Engineer: The target is an acylphosphatase-like domain-containing protein from a marine sediment metagenome.

Target sequence: MVDKYVHIKVKGYVHGVGFRFYAIRYADKLNINGTVRNKYDGSVEIYAEGKEEDINKFIEVIRTGPRSAVIKEVIIDEYKKSRDYNTFDIIF

Starting minibinder: SEEERELRIEALEKQKEAEKLFDKRYRRMKERLKRKGASKEAFKKERKKYYEAFEVFFKLFEEGNFEKLIEKLDKQIKILREEIRRDEEEDQ

In silico complex, binder last:
């Protein structure tokens, strides 16, 4: 079921471009739970939990981003302990 | 051209401003639905209204129609500021 947990940090020109709703749309399609947040440093932070194959697809979707975004770096770290998300949405 | 580049920059700045104002309203919606004990499905339905209202701006940006985008963003920012003012008065 849920067996992969990743923290994703997206750097670039990624605020004000619909990135968070882009992430929500694909998380819903791929049955990913977690959060997406705009960080004060201009990055987007994502926690994502799901089946490994779906997480791998989600990562590729995030690397692409919405057309308005300019993505310079995507940093991915796997974590070991589920944060027990039951939905995927914007946090502040 | 330099003029087009300047309009693009202005549009991006206004999108960031609209996004910040939008986040205030979105946070209020989430809190309201949480207090009501709304289902996951009800939350996703309400959330969809919020991002559909904003998506037209990203489409205009992708099309390069920055003058029309700025005009629409100026109107939306004015509406969002008034809605936030009313929300803050209601919360008092």
């Amino acid at each position: 079921m849920v067996d992969k947990y990743v923290h994703i940090k997206v750097k670039g020109y990624v605020h004000g471009v619909g990135f968070r709703f882009y992430a929500i749309r694909y998380a819903d399609k791929l049955n990913i739970n977690g959060t997406v947040r705009n960080k004060y440093d201009g990055s987007v932070e994502i926690y994502a939990e799901g089946k490994e194959e779906d997480i791998n697809k989600f990562i590729e979707v995030i690397r692409t981003g919405p057309r308005s975004a300019v993505i310079k770096e995507v940093i991915i770290d796997e974590y070991k302990k589920s944060r027990d998300y039951n939905t995927f949405d914007i946090i502040f | 051209s330099e003029e087009e580049r300047e309009l693009r920059i202005e549009a991006l700045e206004k999108q960031k401003e609209a996004e910040k104002l939008f986040d205030k309203r979105y946070r209020r919606m989430k809190e309201r639905l949480k207090r009501k004990g709304a289902s996951k499905e009800a939350f996703k339905k309400e959330r969809k209204k919020y991002y559909e209202a904003f998506e037209v701006f990203f489409k205009l940006f992708e099309e390069g129609n920055f003058e029309k985008l700025i005009e629409k963003l100026d109107k939306q920012i004015k509406i969002l500021r008034e809605e936030i003012r009313r929300d803050e008065e209601e919360d008092q």

Analyst: All structures and effects on binding here are computed predictions, not laboratory measurements.

Engineer: How does a binder variant with aspartate 23 to alanine and tyrosine 26 to histidine rank against the start?

Analyst: Below it in predicted binding, so the start remains the parent, the design we build on. Ala23 loses the salt bridge to target Arg20. His26 touches only target Asp89, whereas tyrosine hydrogen-bonds to it and also meets Phe21, Ile90 and Phe92. The pose shifts, and either mutation could be responsible.

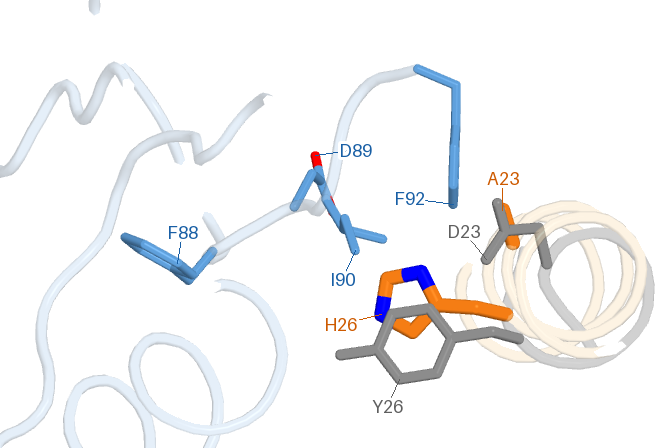
Tyrosine 26 to histidine and aspartate 23 to alanine, old side chains gray and new orange, with target Asp89, Ile90 and Phe92 in blue. Dashes in these pictures mark polar contacts in a single prediction; the description keeps to bonds found in a majority of the models.

Engineer: Do lysine 30 to alanine and arginine 47 to glutamate leave binding unchanged?

Analyst: No, predicted binding drops sharply, and no reliable pose emerges. In the parent, both residues form salt bridges with target Asp89, and Arg47 forms another with target Asp28. Removing both positive charges and adding a negative one probably repels this acidic patch.

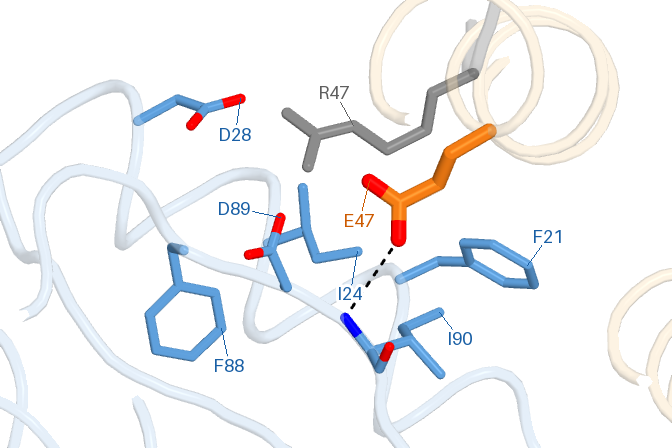
Arginine 47 to glutamate, with target Ile24, Asp28 and Asp89.

Engineer: Do arginine 27 to tyrosine and arginine 47 to asparagine make a stronger binder?

Analyst: Yes, it is predicted stronger and becomes the parent. Tyr27 keeps the contact with target Phe92. Asn47 gives up the salt bridges but hydrogen-bonds to target Asp28 and still reaches Ile24 and the Phe88 backbone, suggesting that positive charge is dispensable here. Binder Gln15 and Glu19 also move their backbone hydrogen bonds from target Gly16 to Val17, with Glu19 adding Gly18. Neither mutation can take sole credit.

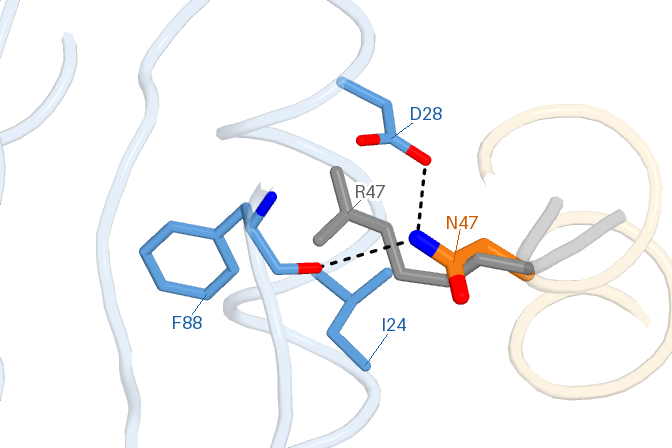
Arginine 47 to asparagine, with target Ile24, Asp28 and Phe88.

Engineer: Where does the variant with lysine 40 to methionine and phenylalanine 61 to methionine rank?

Analyst: Far below the parent in modelled binding. Position 40 loses its hydrogen bond to target Asn33, and the pose shifts. Met61 only grazes target Arg67 and Ser68, where the phenylalanine rests, so a flat ring may suit that loop better.

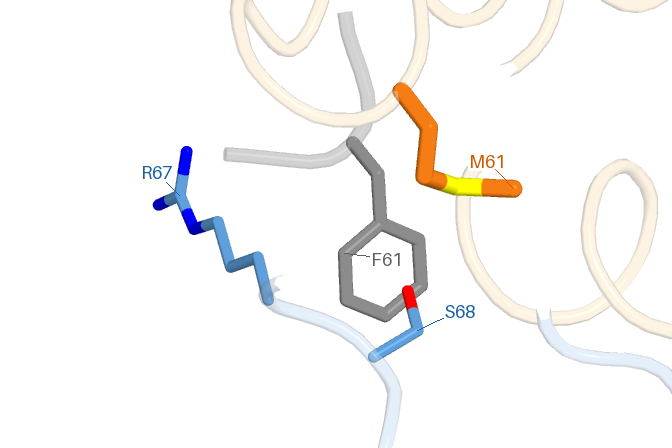
Phenylalanine 61 to methionine, with target Arg67 and Ser68.

Engineer: Is binding unchanged by glutamate 19 to threonine and lysine 40 to histidine?

Analyst: No, it is expected to fall steeply. Glu19 hydrogen-bonds to the target backbone at Val17 and Gly18 and pairs with Arg20. Threonine, shorter and neutral, keeps only a contact with target Gly16. That plausibly matters, though His40 also trades the bond to target Asn33 for contact with Thr87.

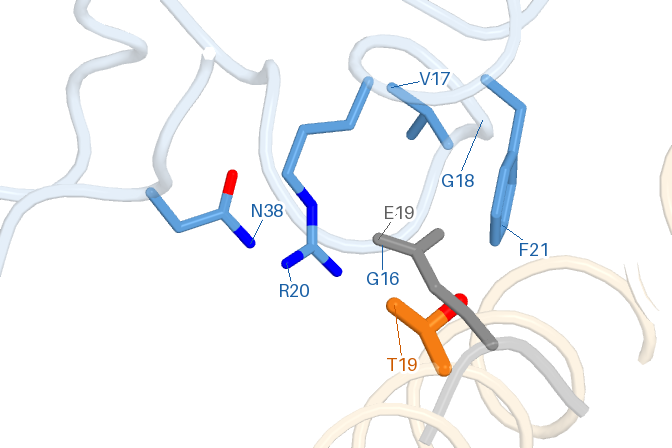
Glutamate 19 to threonine, with target Gly16, Val17, Gly18 and Arg20.

Engineer: Is a variant with leucine 12 to glutamate and glutamate 19 to arginine stronger?

Analyst: No, it is predicted much weaker and cannot be placed with confidence. Leu12 hardly meets the target in the parent, so the likelier cause is the charge reversal at 19, which would face target Arg20 with another arginine.

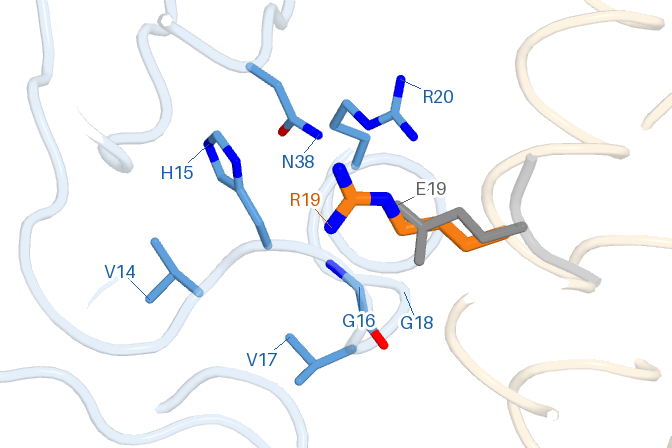
Glutamate 19 to arginine, overlaid on the parent's pose beside target Val17, Gly18 and Arg20.

Engineer: How do leucine 12 to methionine and aspartate 23 to asparagine compare with the parent?

Analyst: The predictions put them far below it, in a different pose. Met12 finds no lasting contact. Asn23 loses the salt bridge to target Arg20 and hydrogen-bonds to the Phe92 backbone. With the whole binder repositioned, the cause is hard to assign.

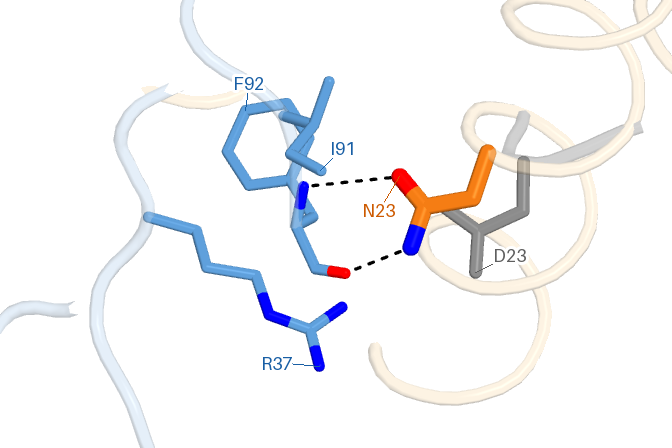
Aspartate 23 to asparagine in the new pose, with target Arg37, Ile91 and Phe92.

Engineer: Do lysine 40 to leucine and phenylalanine 61 to leucine leave binding as it is?

Analyst: No, computed binding falls a long way. The bond from position 40 to target Asn33 disappears, Leu61 merely brushes target Ser68, and the pose shifts. As with the methionines, hydrophobicity alone seems insufficient at one or both positions.

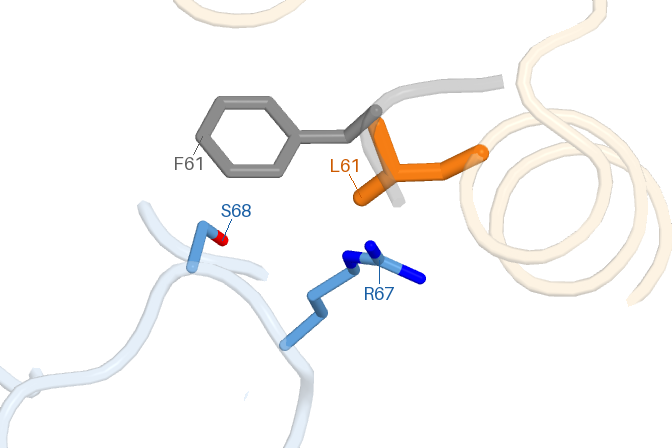
Phenylalanine 61 to leucine, with target Arg67 and Ser68.

Engineer: Do aspartate 23 to alanine and tyrosine 51 to serine strengthen binding?

Analyst: No, it is predicted about equivalent, and the parent stays. Ser51 still touches target Ile24 and Arg25, while Ala23 keeps target Phe92 but loses Arg20. Neither that salt bridge nor the ring at 51 appears essential in this combination.

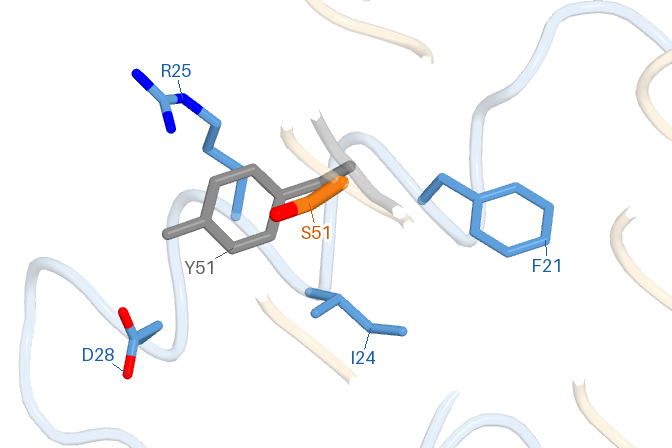
Tyrosine 51 to serine, with target Phe21, Ile24, Arg25 and Asp28.

Engineer: Where do tyrosine 50 to methionine and phenylalanine 61 to tyrosine rank?

Analyst: Roughly level with the parent in predicted binding, so neither is kept. Met50 preserves the contact with target Phe21, and Tyr61 those with target Arg67 and Ser68, consistent with that loop accepting either aromatic ring.

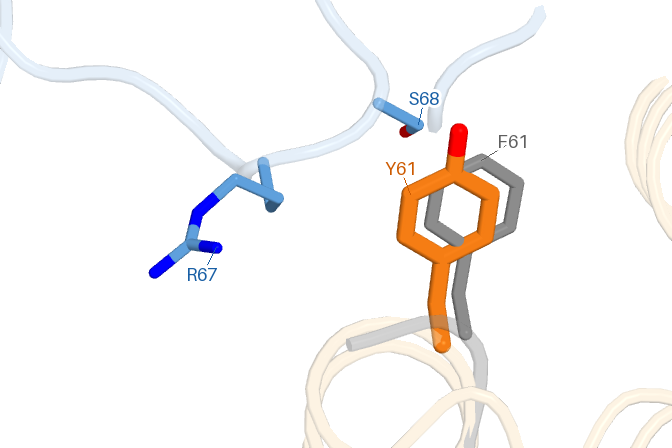
Phenylalanine 61 to tyrosine, with target Arg67 and Ser68.

Engineer: Is binding the same after glutamate 19 to proline and tyrosine 26 to isoleucine?

Analyst: No, modelled binding plunges, leaving no dependable pose. Proline cannot reproduce glutamate's bonds to target Val17, Gly18 and Arg20, and may distort the binder's first helix. Isoleucine lacks the hydroxyl that lets Tyr26 bond to the target's Ile90 backbone.

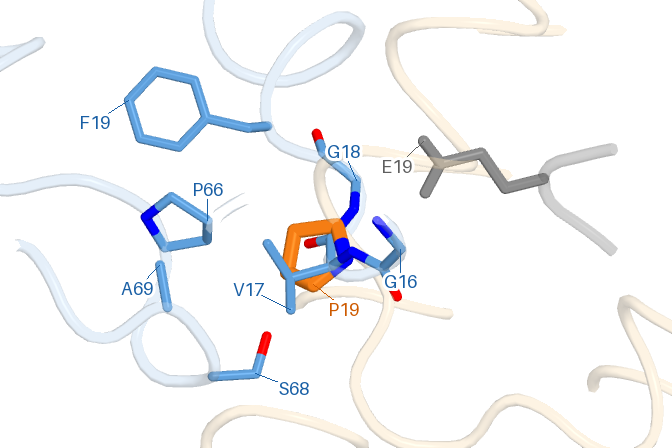
Glutamate 19 to proline, overlaid on the parent's pose beside target Gly16, Val17 and Gly18.

Engineer: Is the variant with tyrosine 26 to asparagine and glutamate 55 to glutamine stronger?

Analyst: No, it is predicted weaker, with a shifted pose. Position 26 leaves target Ile24 and Ile90 for Phe92. Gln55 exchanges the salt bridge with target Arg25 for a hydrogen bond to the Phe21 backbone. Losing either the ring or the charge could explain it.

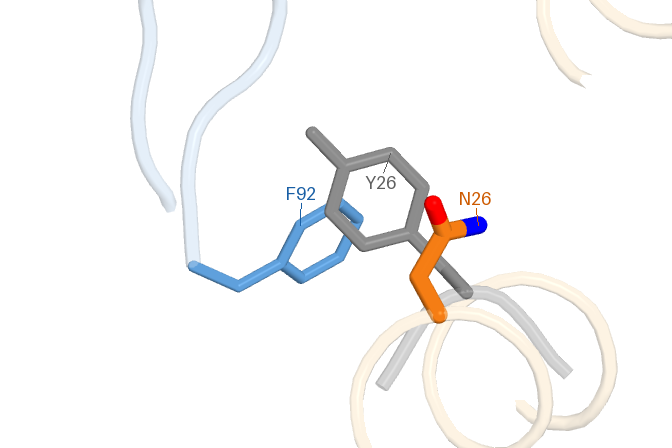
Tyrosine 26 to asparagine, with target Phe92.

Engineer: How do tyrosine 50 to threonine and phenylalanine 61 to tyrosine rank?

Analyst: Below the parent in computed binding. Tyr61 again keeps its contacts and is tolerated alongside Met50, which points to Thr50. It still touches target Phe21, so the contacts offer no clear explanation, though a short, beta-branched residue may suit this helix less well.

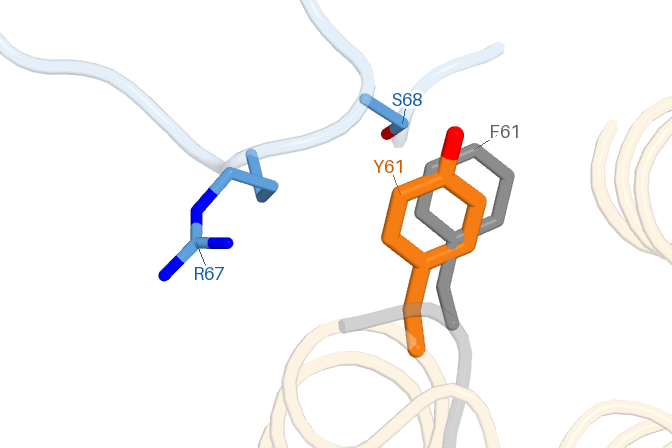
Phenylalanine 61 to tyrosine, beside target Arg67 and Ser68.

Engineer: Do glutamine 15 to lysine and lysine 44 to leucine leave binding unchanged?

Analyst: No, predicted binding declines greatly, and the pose is uncertain. In the parent, Gln15 hydrogen-bonds to the target's Val17 backbone, while Lys44 lies against target Asp28 and bonds to Asn31. Leucine probably fits that polar patch poorly, but Lys15 may contribute too.

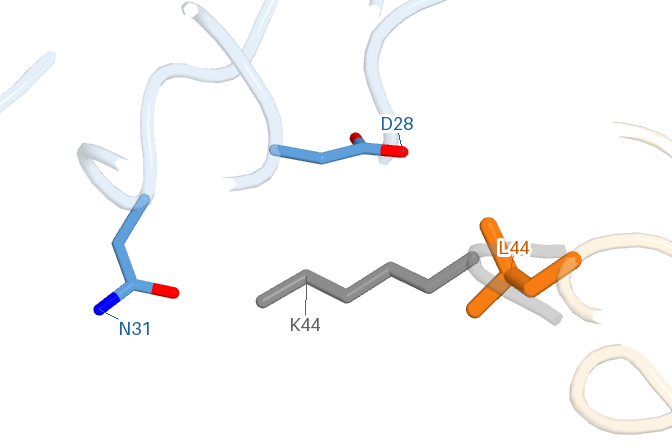
Lysine 44 to leucine, overlaid on the parent's pose beside target Asp28 and Asn31.

Engineer: Do tyrosine 27 to lysine and lysine 44 to arginine give a stronger binder?

Analyst: Yes, this variant is predicted stronger and becomes the parent. Lys27 maintains contact with target Phe92. Arg44 replaces the hydrogen bond to target Asn31 with a salt bridge to Asp28, which also gains a hydrogen bond from binder Tyr51 while losing one from binder Asn47. Better charge pairing is a plausible reason, though the mutations are not separated.

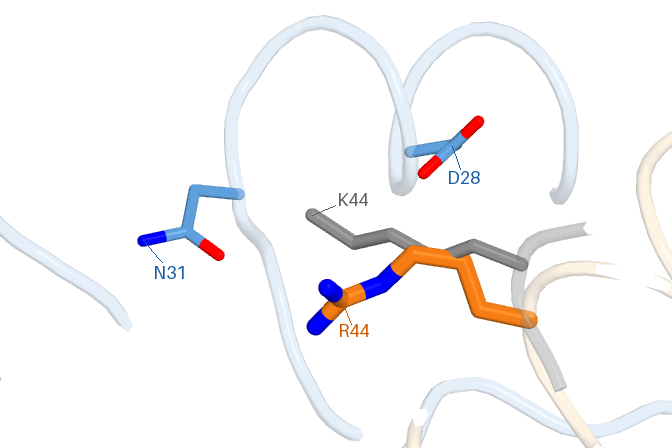
Lysine 44 to arginine, with target Asp28 and Asn31.

Engineer: Where do aspartate 23 to alanine and tyrosine 26 to phenylalanine stand against this parent?

Analyst: Far below it in expected binding. Phe26 nestles against target Phe21, Ile24 and Ile90 but cannot hydrogen-bond to the Ile90 backbone, and Ala23 loses target Arg20. Ala23 is tolerated alongside Ser51, so the missing hydroxyl is a suspect, although that comparison involves an earlier parent.

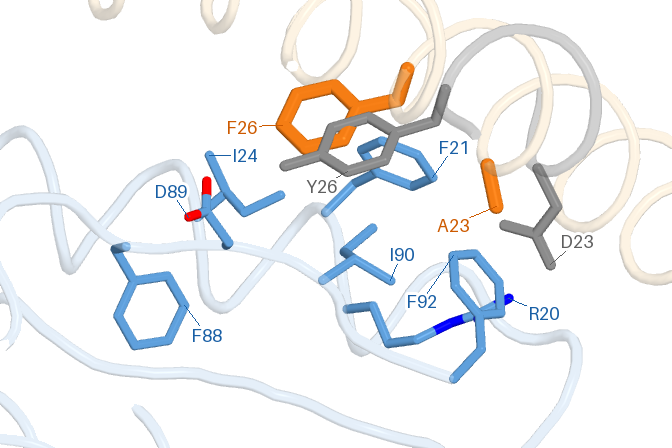
Tyrosine 26 to phenylalanine and aspartate 23 to alanine, with target Arg20, Phe21, Ile24, Ile90 and Phe92.

Engineer: Is binding unchanged with phenylalanine 22 to tyrosine and asparagine 47 to isoleucine?

Analyst: Yes, it is predicted about the same, so the parent stays. Either ring at 22 only skims target Phe21. Ile47 retains contact with target Ile24 without bonding to the Phe88 backbone, suggesting that bond is optional.

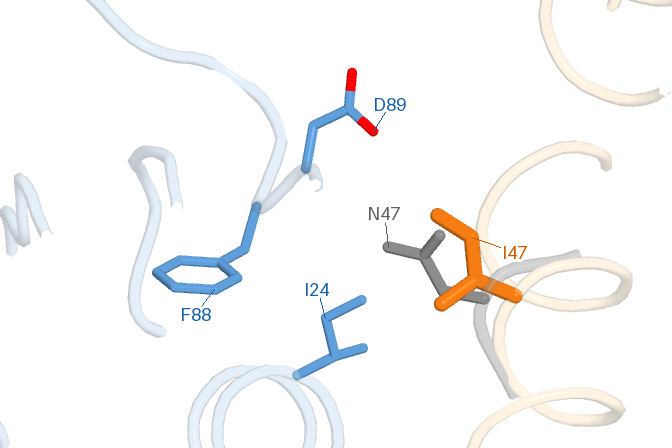
Asparagine 47 to isoleucine, with target Ile24, Phe88 and Asp89.

Engineer: Is a variant with aspartate 23 to alanine and tyrosine 50 to leucine stronger?

Analyst: No, it is modelled as far weaker. Leu50 still meets target Phe21, but Ala23 loses the salt bridge to target Arg20. The pose shifts, and the binder's first helix loses contacts with target Gly16 and Val17. The mutations may loosen its seating together.

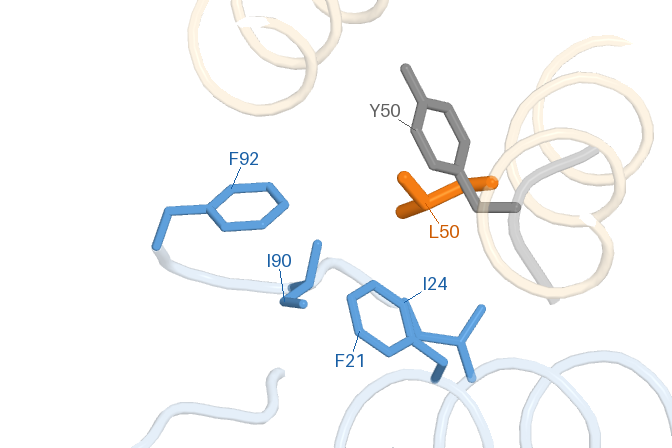
Tyrosine 50 to leucine, with target Phe21, Ile24, Ile90 and Phe92.

Engineer: Which design is best overall?

Analyst: The current parent, predicted to bind far better than the start. Its net mutations are arginine 27 to lysine, lysine 44 to arginine and arginine 47 to asparagine.

Its sequence: SEEERELRIEALEKQKEAEKLFDKRYKRMKERLKRKGASKEAFRKENKKYYEAFEVFFKLFEEGNFEKLIEKLDKQIKILREEIRRDEEEDQ

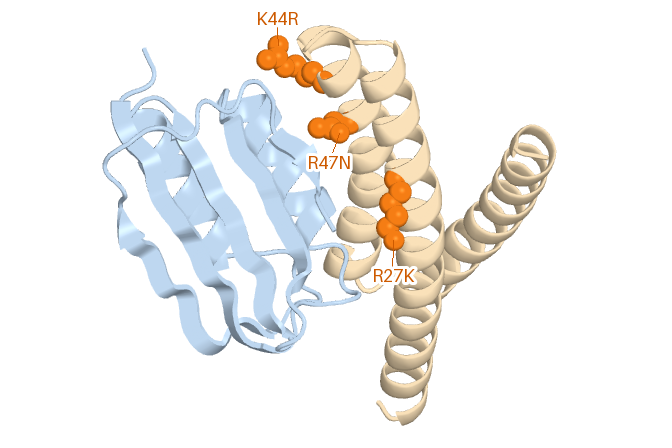
The final complex, with the target pale blue, the binder pale orange and side chains that differ from the start as orange spheres.

Engineer: What does this target want from a binder?

Analyst: On the binder's first helix, the predictions favor glutamate at 19 for the target's Val17 and Gly18 backbone and Arg20, with glutamine at 15 alongside. They favor tyrosine at 26, offering target Ile90 both a ring and a hydroxyl. Aspartate is the safer choice at 23, though not always needed.

On the second helix, they favor arginine at 44 facing target Asp28, neutral asparagine or isoleucine at 47 against target Ile24, tyrosine or methionine at 50 against target Phe21, and an aromatic ring at 61 against target Arg67 and Ser68. Binder Lys30, Lys40 and Glu55 seem worth keeping.

They disfavor replacing binder Glu19 or Tyr26, putting negative charge near target Asp28 and Asp89, and using aliphatic side chains at binder positions 40 and 61 together. Because the mutations all come in pairs, each single-position preference remains an inference.